# Redesigning a minibinder for a blue copper protein

The target is a blue (type 1) copper domain-containing protein.

Target sequence: MARDNAVSRRTALKLTGAAASTALVAGCGGSGNGDGNGNGNGNGNGNGGGASEYEAEAGEEIMFSAQTSHWEGVSPSAIEGSENPTIVLSEGEEYTIGWNQGNGQPHNIEIVDSDDSVVNDLSTEQVSDEEPSDQTLTFTANSDMAEYVCRPHQTQMRGTLQVE

Starting binder sequence: QKEIYYYNGKLFIIYGEIKEKGTFEKDNKTYKYVYYVDDRGYEYYAVFDEDNNYVSIFFADKEFKLV

In silico complex, binder last:
């Protein structure tokens, strides 16, 4: 079945409808901005003010803000403001990891192995809430776990889990 | 055939099945969009500017908003 016209019309309404027009009018001049500055490559920006590597206590809860450009540490206070920090875990201990601050774009959190496959179904539903309450994973750390990642922004929102 | 997109100067890769691609104009600027389903079953519109730089992604049941 050809979907072209129906999808295209629906797509046009979603991209250029009244709500979209209103948002862009508020943008004023539209092009501006512009300082695409710093396309620095390979810079680990783990310097927001928090530790770039944090050794978690057994049973600890680690929470982030989903910023699209990175996971930003929220708690514990040692990682507050850090960008994609490495979290050091002890194998066999239980932890909770998640995010409780968003920005309106779709996010979730997954724990993946070195092949980017989800470990033990540790994945949350993708949501666009700005203050989600159901975006945590409680898990027992094991040596297959390599990273925590936001699937929609998987090239930007990816941090290392170091299980020892 | 295949397009390359960027976010902050680094590759941004669409992972999934592309259902529709095209362009649209808003406030006299041309944007590109990709409507796709990721490998977890979620549907998105991803929006890029005419230089293929990331503008926004949103769930396909929502509407485009600049963030």

Every structure and binding outcome here is computed rather than measured.

## Trial 1: Asn53Glu

Which direction does predicted binding move with Asn53Glu in the binder? Nowhere; it stays about flat. Neither side chain makes lasting contact with the target from this loop, which may explain why the added charge matters little. The binder shifts and its Tyr54 settles against target Gln105, but the starting design remains the baseline.

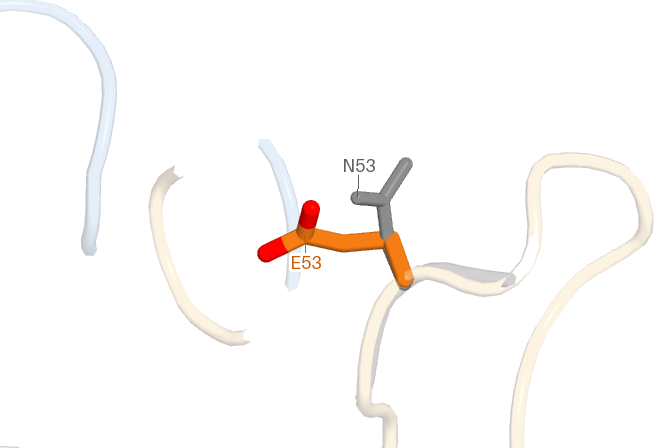
Asn53Glu with the old binder overlaid on the new pose, the old side chain gray and the new orange; target residues, blue in other close-ups, are too distant to appear. Each close-up shows one of several predicted models, with close polar atoms joined by dashes; the description keeps to bonds found in a majority of the models.

## Trial 2: Asp27Lys and Arg40Tyr

Which way does predicted affinity move with Asp27Lys and Arg40Tyr? Downward. Binder Asp27 has no stable partner, whereas Arg40, also in a loop, forms a salt bridge with target Glu110 and lies against target Arg151 despite their like charges. The variant cannot be placed reliably. Losing arginine is the likelier cause, though the replacements are not tested separately.

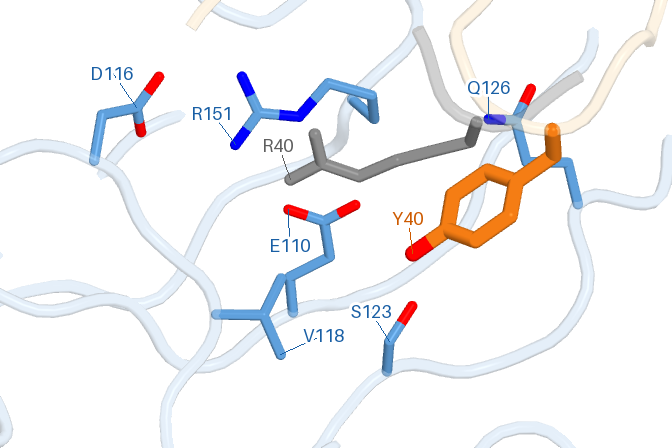
Arg40Tyr overlaid on the baseline pose, near target Glu110, Gln126 and Arg151.

## Trial 3: Tyr7Lys and Leu11Pro

If the binder carried Tyr7Lys and Leu11Pro, would its modelled binding get stronger? No, it would weaken. Binder Tyr7 rests against target Thr68, Ser69 and Gln156, while binder Leu11 only grazes target Thr155 and Gln156. With both loop residues changed and no dependable pose, neither replacement can take the blame alone.

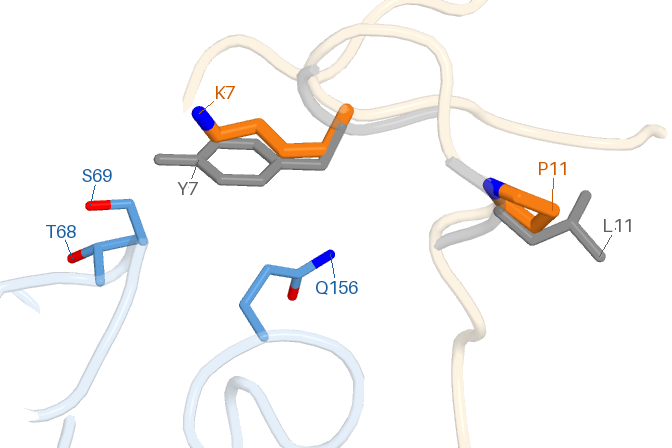
Tyr7Lys and Leu11Pro overlaid on the baseline pose, with target Thr68, Ser69 and Gln156.

## Trial 4: Glu20Val

Should Glu20Val go into the next round? No; it is predicted to undermine binding. Glu20, on the binder's second strand, hydrogen-bonds to Thr11 in a target helix, and the valine variant has no convincing pose. A branched hydrocarbon may be a poor substitute for an acidic group in these polar surroundings.

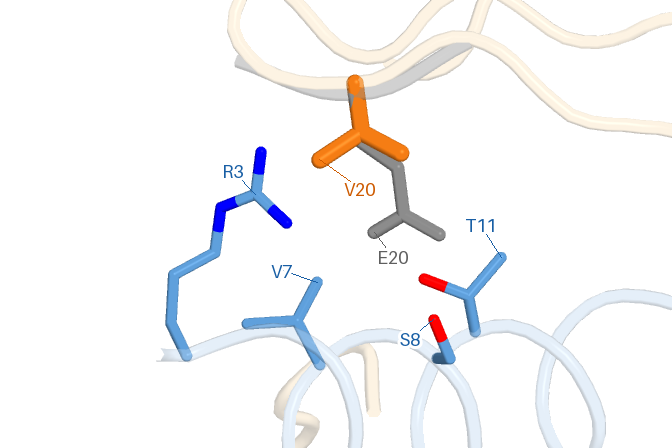
Glu20Val overlaid on the baseline pose, with target Arg3, Val7, Ser8 and Thr11.

## Trial 5: Ile57Thr

Where does computed binding go with Ile57Thr? Downward. Ile57, on the binder's fifth strand, sits against Pro106 in a target loop. The variant's placement is uncertain, but threonine is smaller and more polar, so it probably covers the nonpolar proline ring less well.

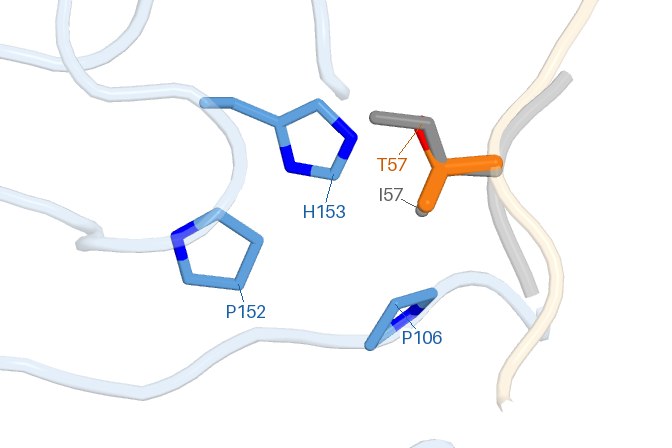
Ile57Thr overlaid on the baseline pose, with target Pro106, Pro152 and His153.

## Trial 6: Tyr45Asn

Which direction does predicted affinity move with Tyr45Asn? It stays roughly put. Tyr45, on the binder's fourth strand, hydrogen-bonds to target Thr11 and leans on Thr11 and Lys14; asparagine keeps no steady contact. As the pose shifts, binder Asp38 and Tyr42 lose their hydrogen bonds to target Gln126, and binder Asp39 nears the like-charged target Asp116. The contacts do not explain why this is tolerated. The baseline keeps tyrosine.

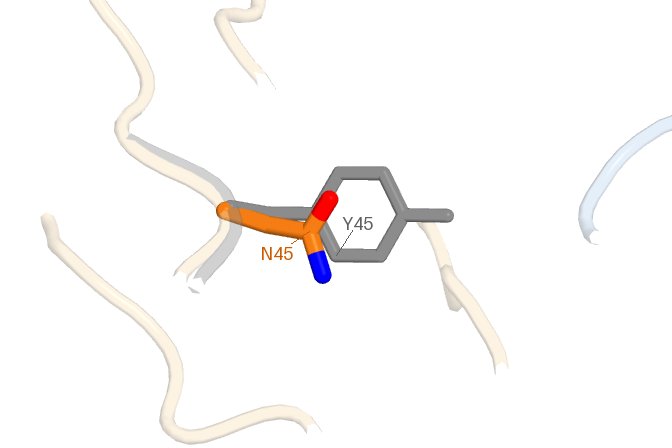
Tyr45Asn with the old binder overlaid on the new pose and no target residue near enough to draw.

## Trial 7: Tyr54Phe

Would the binder be expected to hold more tightly with Tyr54Phe? No, predicted binding weakens. The binder's loop residue Tyr54 nestles against target Thr68 and His153 and hydrogen-bonds to target Gln105 and His153. Phenylalanine lacks only the hydroxyl, yet no reliable pose emerges, suggesting that those hydrogen bonds help anchor the binder.

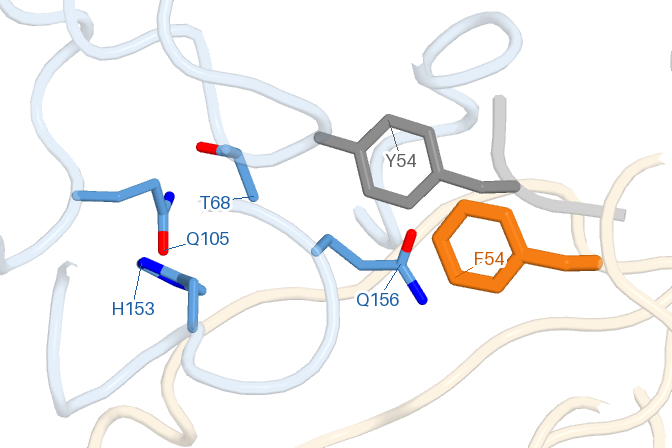
Tyr54Phe with target Thr68, Gln105, His153 and Gln156.

## Trial 8: Phe64Tyr

Is Phe64Tyr worth carrying forward? It is optional; predicted binding seems unaffected. Binder Phe64 touches target Leu15 and makes a backbone-to-backbone hydrogen bond with target Lys14. Tyrosine instead rests against Lys14, while the shifted binder brings its Phe24, Val55 and Phe58 onto target Ala19, Ala23 and Ala18, respectively. Gains and losses may cancel, and the baseline stays as it is.

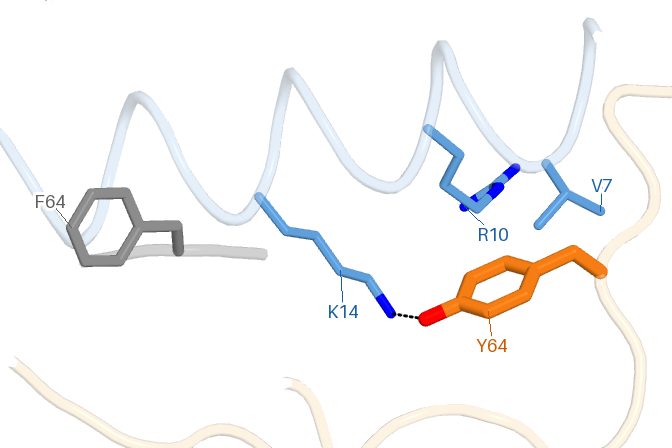
Phe64Tyr with the old binder overlaid on the new pose, near target Val7, Arg10 and Lys14.

## Trial 9: Leu11Pro and Lys29Asn

Which direction does modelled binding move with Leu11Pro and Lys29Asn? Upward, and both enter the baseline. Where binder Leu11 only brushed the target, Pro11 makes a backbone hydrogen bond to target Gln156. Binder position 29 has no steady contact before or after.

In the adjusted pose, binder Phe12 meets target His153, binder Glu20 presses on target Thr11, and binder Lys26 hydrogen-bonds to the backbone of target Thr16. Binder Arg40 loses its salt bridge, and binder Tyr42 its bond to the backbone of target Gln126. Proline may stiffen the loop in a useful shape, but its effect is not isolated. Its presence here does make Tyr7Lys the stronger suspect in trial 3.

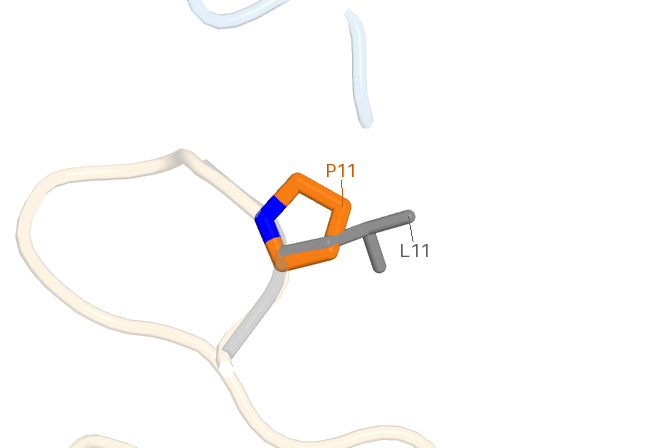
Leu11Pro with the old binder overlaid on the new pose and no target residue close enough to show.

## Trial 10: Tyr44Leu

Which way does computed affinity move with Tyr44Leu? Upward, so leucine joins the baseline. Both side chains contact target Pro106 from the binder's fourth strand. The differences lie nearby: binder Arg40 trades hydrogen bonds with target Ser123, Thr124 and Gln126 for its former salt bridge to target Glu110, and binder Tyr42 regains its bond to the Gln126 backbone. The smaller leucine may let these neighbours settle while still covering the proline.

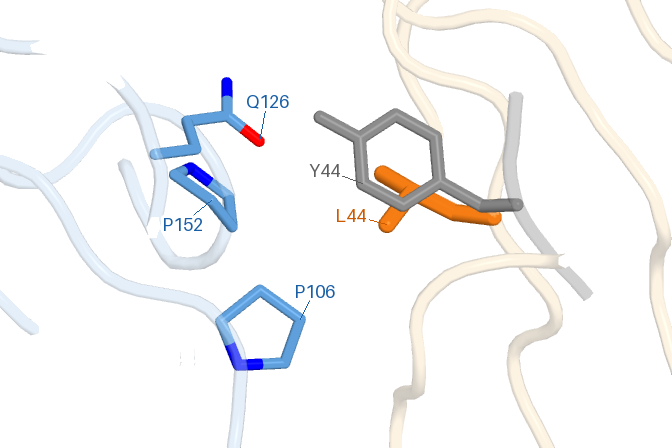
Tyr44Leu with target Pro106, Gln126 and Pro152.

## Trial 11: Asp61Ser

If the binder carried Asp61Ser, would predicted binding strengthen? No, it would stay about the same. Binder Asp61 only skims target Lys14 from a loop, so its charge probably contributes little. Serine makes no lasting contact, and binder Lys26 loses its bond to target Thr16 as the pose shifts. The baseline retains aspartate.

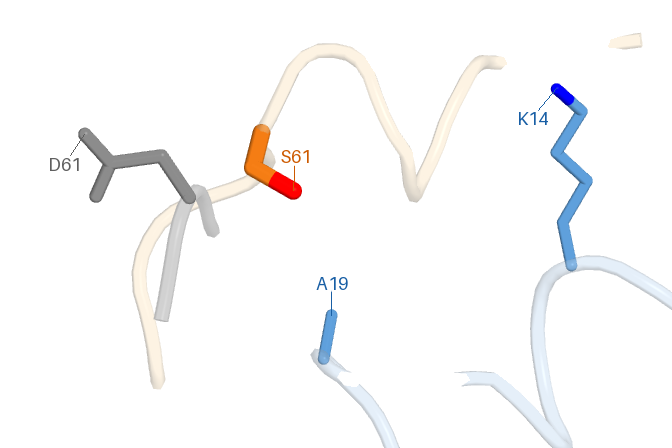
Asp61Ser with target Lys14 and Ala19.

## Trial 12: Glu20Asn and Arg40Trp

Should Glu20Asn and Arg40Trp go into the next round? No; they are predicted to undermine binding severely. In the baseline, binder Glu20 hydrogen-bonds to target Thr11 and binder Arg40 pairs with target Glu110. The variant removes both charges and has no trustworthy pose. Either loss, or tryptophan's bulk, could be responsible.

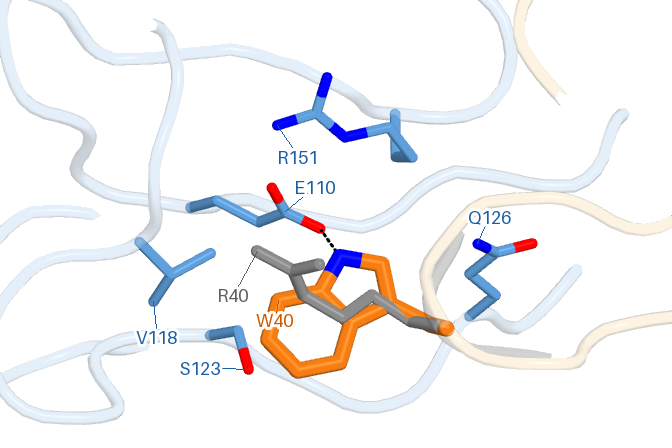
Arg40Trp with target Glu110, Val118, Gln126 and Arg151.

## Trial 13: Thr23Val and Arg40Tyr

Where does predicted binding go with Thr23Val and Arg40Tyr? Sharply downward. Binder position 23 goes from no steady contact to a glancing one with target Ala23. Binder Tyr40 hydrogen-bonds to target Glu110, but lacks arginine's salt bridge and its packing against target Arg151. Binder Phe12 also slips off target Gln156. Every aromatic tried at position 40 accompanies a decline, suggesting a preference for flexible, positive arginine, although each comes with a second replacement.

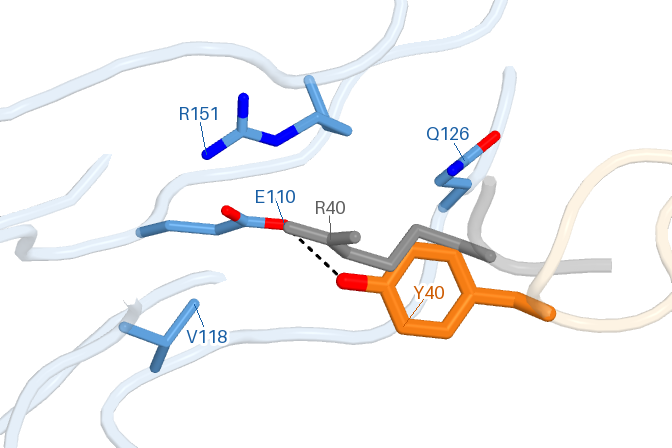
Arg40Tyr with target Glu110, Val118, Gln126 and Arg151.

## Trial 14: Glu20Asp

Which direction does modelled affinity move with Glu20Asp? Nowhere much, and the baseline keeps glutamate. The shorter aspartate loses the hydrogen bond to target Thr11 and only grazes target Val7 and Thr11. Set beside the valine result, this suggests that charge or polarity at binder position 20 matters more than that particular bond.

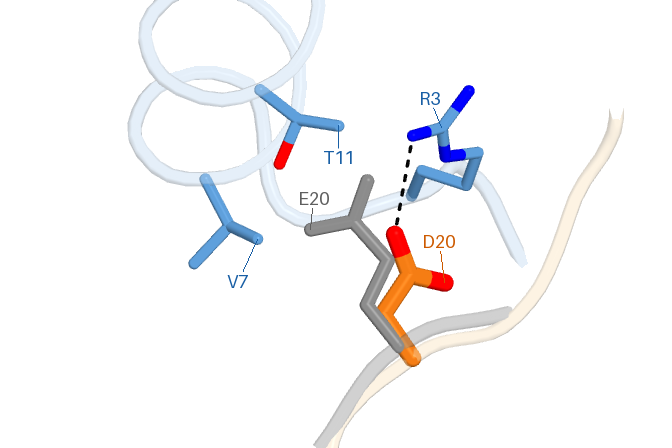
Glu20Asp with the old binder overlaid on the new pose, near target Arg3, Val7 and Thr11.

## Trial 15: Tyr54Phe and Ser56Lys

Would Tyr54Phe and Ser56Lys make computed binding stronger? No, it would weaken greatly. The binder adopts a different pose, in which its Phe54 still touches target Thr68 but loses tyrosine's packing and hydrogen bonds with target Gln105 and His153. Binder position 56 scarcely reaches Gln105 with either side chain. Given trial 7, the missing hydroxyl is a likely cause, though lysine may add to the damage.

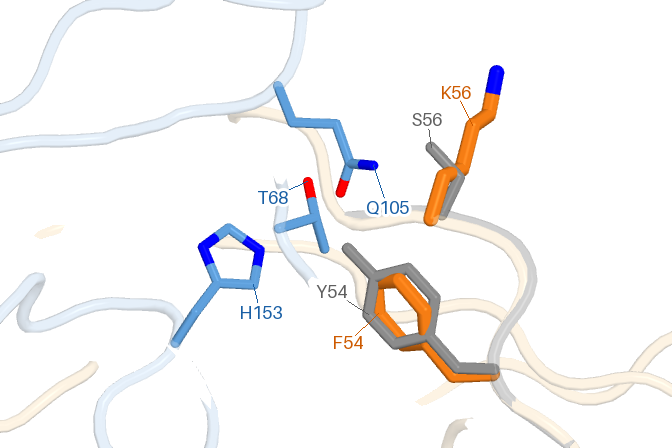
Tyr54Phe and Ser56Lys with the old binder overlaid on the new pose, near target Thr68, Gln105 and His153.

## Trial 16: Tyr7Gln

Is Tyr7Gln worth carrying forward? Yes; it is predicted to boost binding and enters the baseline. Glutamine preserves tyrosine's packing against target Ser69 and Gln156, and turns the contact with target Thr68 into a hydrogen bond. A neutral amide, able to donate and accept hydrogen bonds, plausibly suits this polar patch better than an aromatic ring or the charged lysine of trial 3.

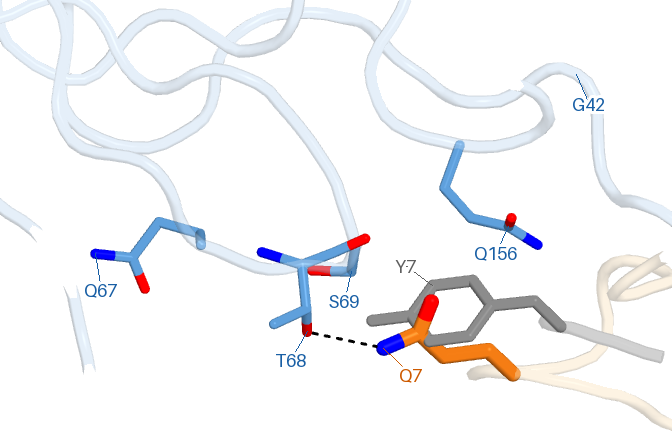
Tyr7Gln with target Gln67, Thr68, Ser69 and Gln156.

## Trial 17: Lys26Tyr

Which direction does predicted binding move with Lys26Tyr? It stays about flat, so the baseline keeps lysine. Binder Lys26 hydrogen-bonds to the backbone of target Thr16, whereas tyrosine only brushes target Thr16 and Ala19. Binder Glu20 gains contact with target Val7, but binder Lys21 loses its backbone pairing with target Gly27, and binder Phe58 leaves target Leu15. Why these losses cost so little is unclear.

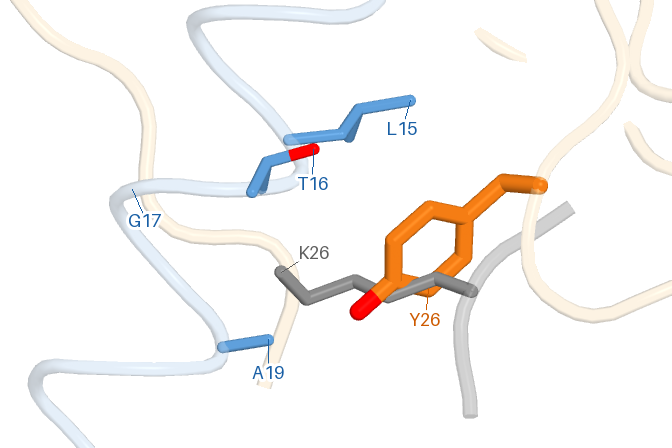
Lys26Tyr with target Leu15, Thr16, Gly17 and Ala19.

## What this target wants from a binder

The best design comes from trial 16 and carries Tyr7Gln, Leu11Pro, Lys29Asn and Tyr44Leu. Its predicted binding is far better than the starting design's, and its interface is modelled with confidence.

Final binder sequence: QKEIYYQNGKPFIIYGEIKEKGTFEKDNNTYKYVYYVDDRGYELYAVFDEDNNYVSIFFADKEFKLV

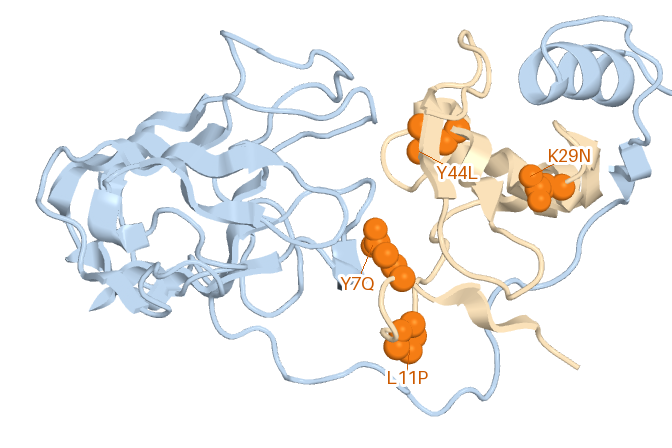
The final complex, with the target pale blue, the binder pale orange and the side chains that differ from the start as orange spheres.

The predictions favor neutral hydrogen-bonding side chains against target Thr68, Gln105 and His153: glutamine at binder position 7 and tyrosine at 54. Binder Pro11 adds a backbone bond to target Gln156, though its benefit is seen only together with Asn29. Over target Pro106, they favor hydrophobic side chains, supplied by binder Leu44, Ile57 and the untested Phe59. They also favor keeping binder Arg40 opposite target Glu110, and an acidic residue at binder position 20 near target Thr11.

Binder Phe24, Tyr33, Phe58 and Phe64 cover target Leu15, while the binder's second strand pairs with the backbone of target Ala23, Val25 and Gly27, though the trials say little about how much these features contribute. Binder positions 26, 45, 53, 61 and 64 tolerate the replacements tried, without predicted gain.

The predictions argue against removing the binder's Tyr54 hydroxyl, putting a small polar residue at 57 or placing valine at 20. On the less direct evidence of paired replacements, they also disfavor aromatics at 40 and lysine at 7.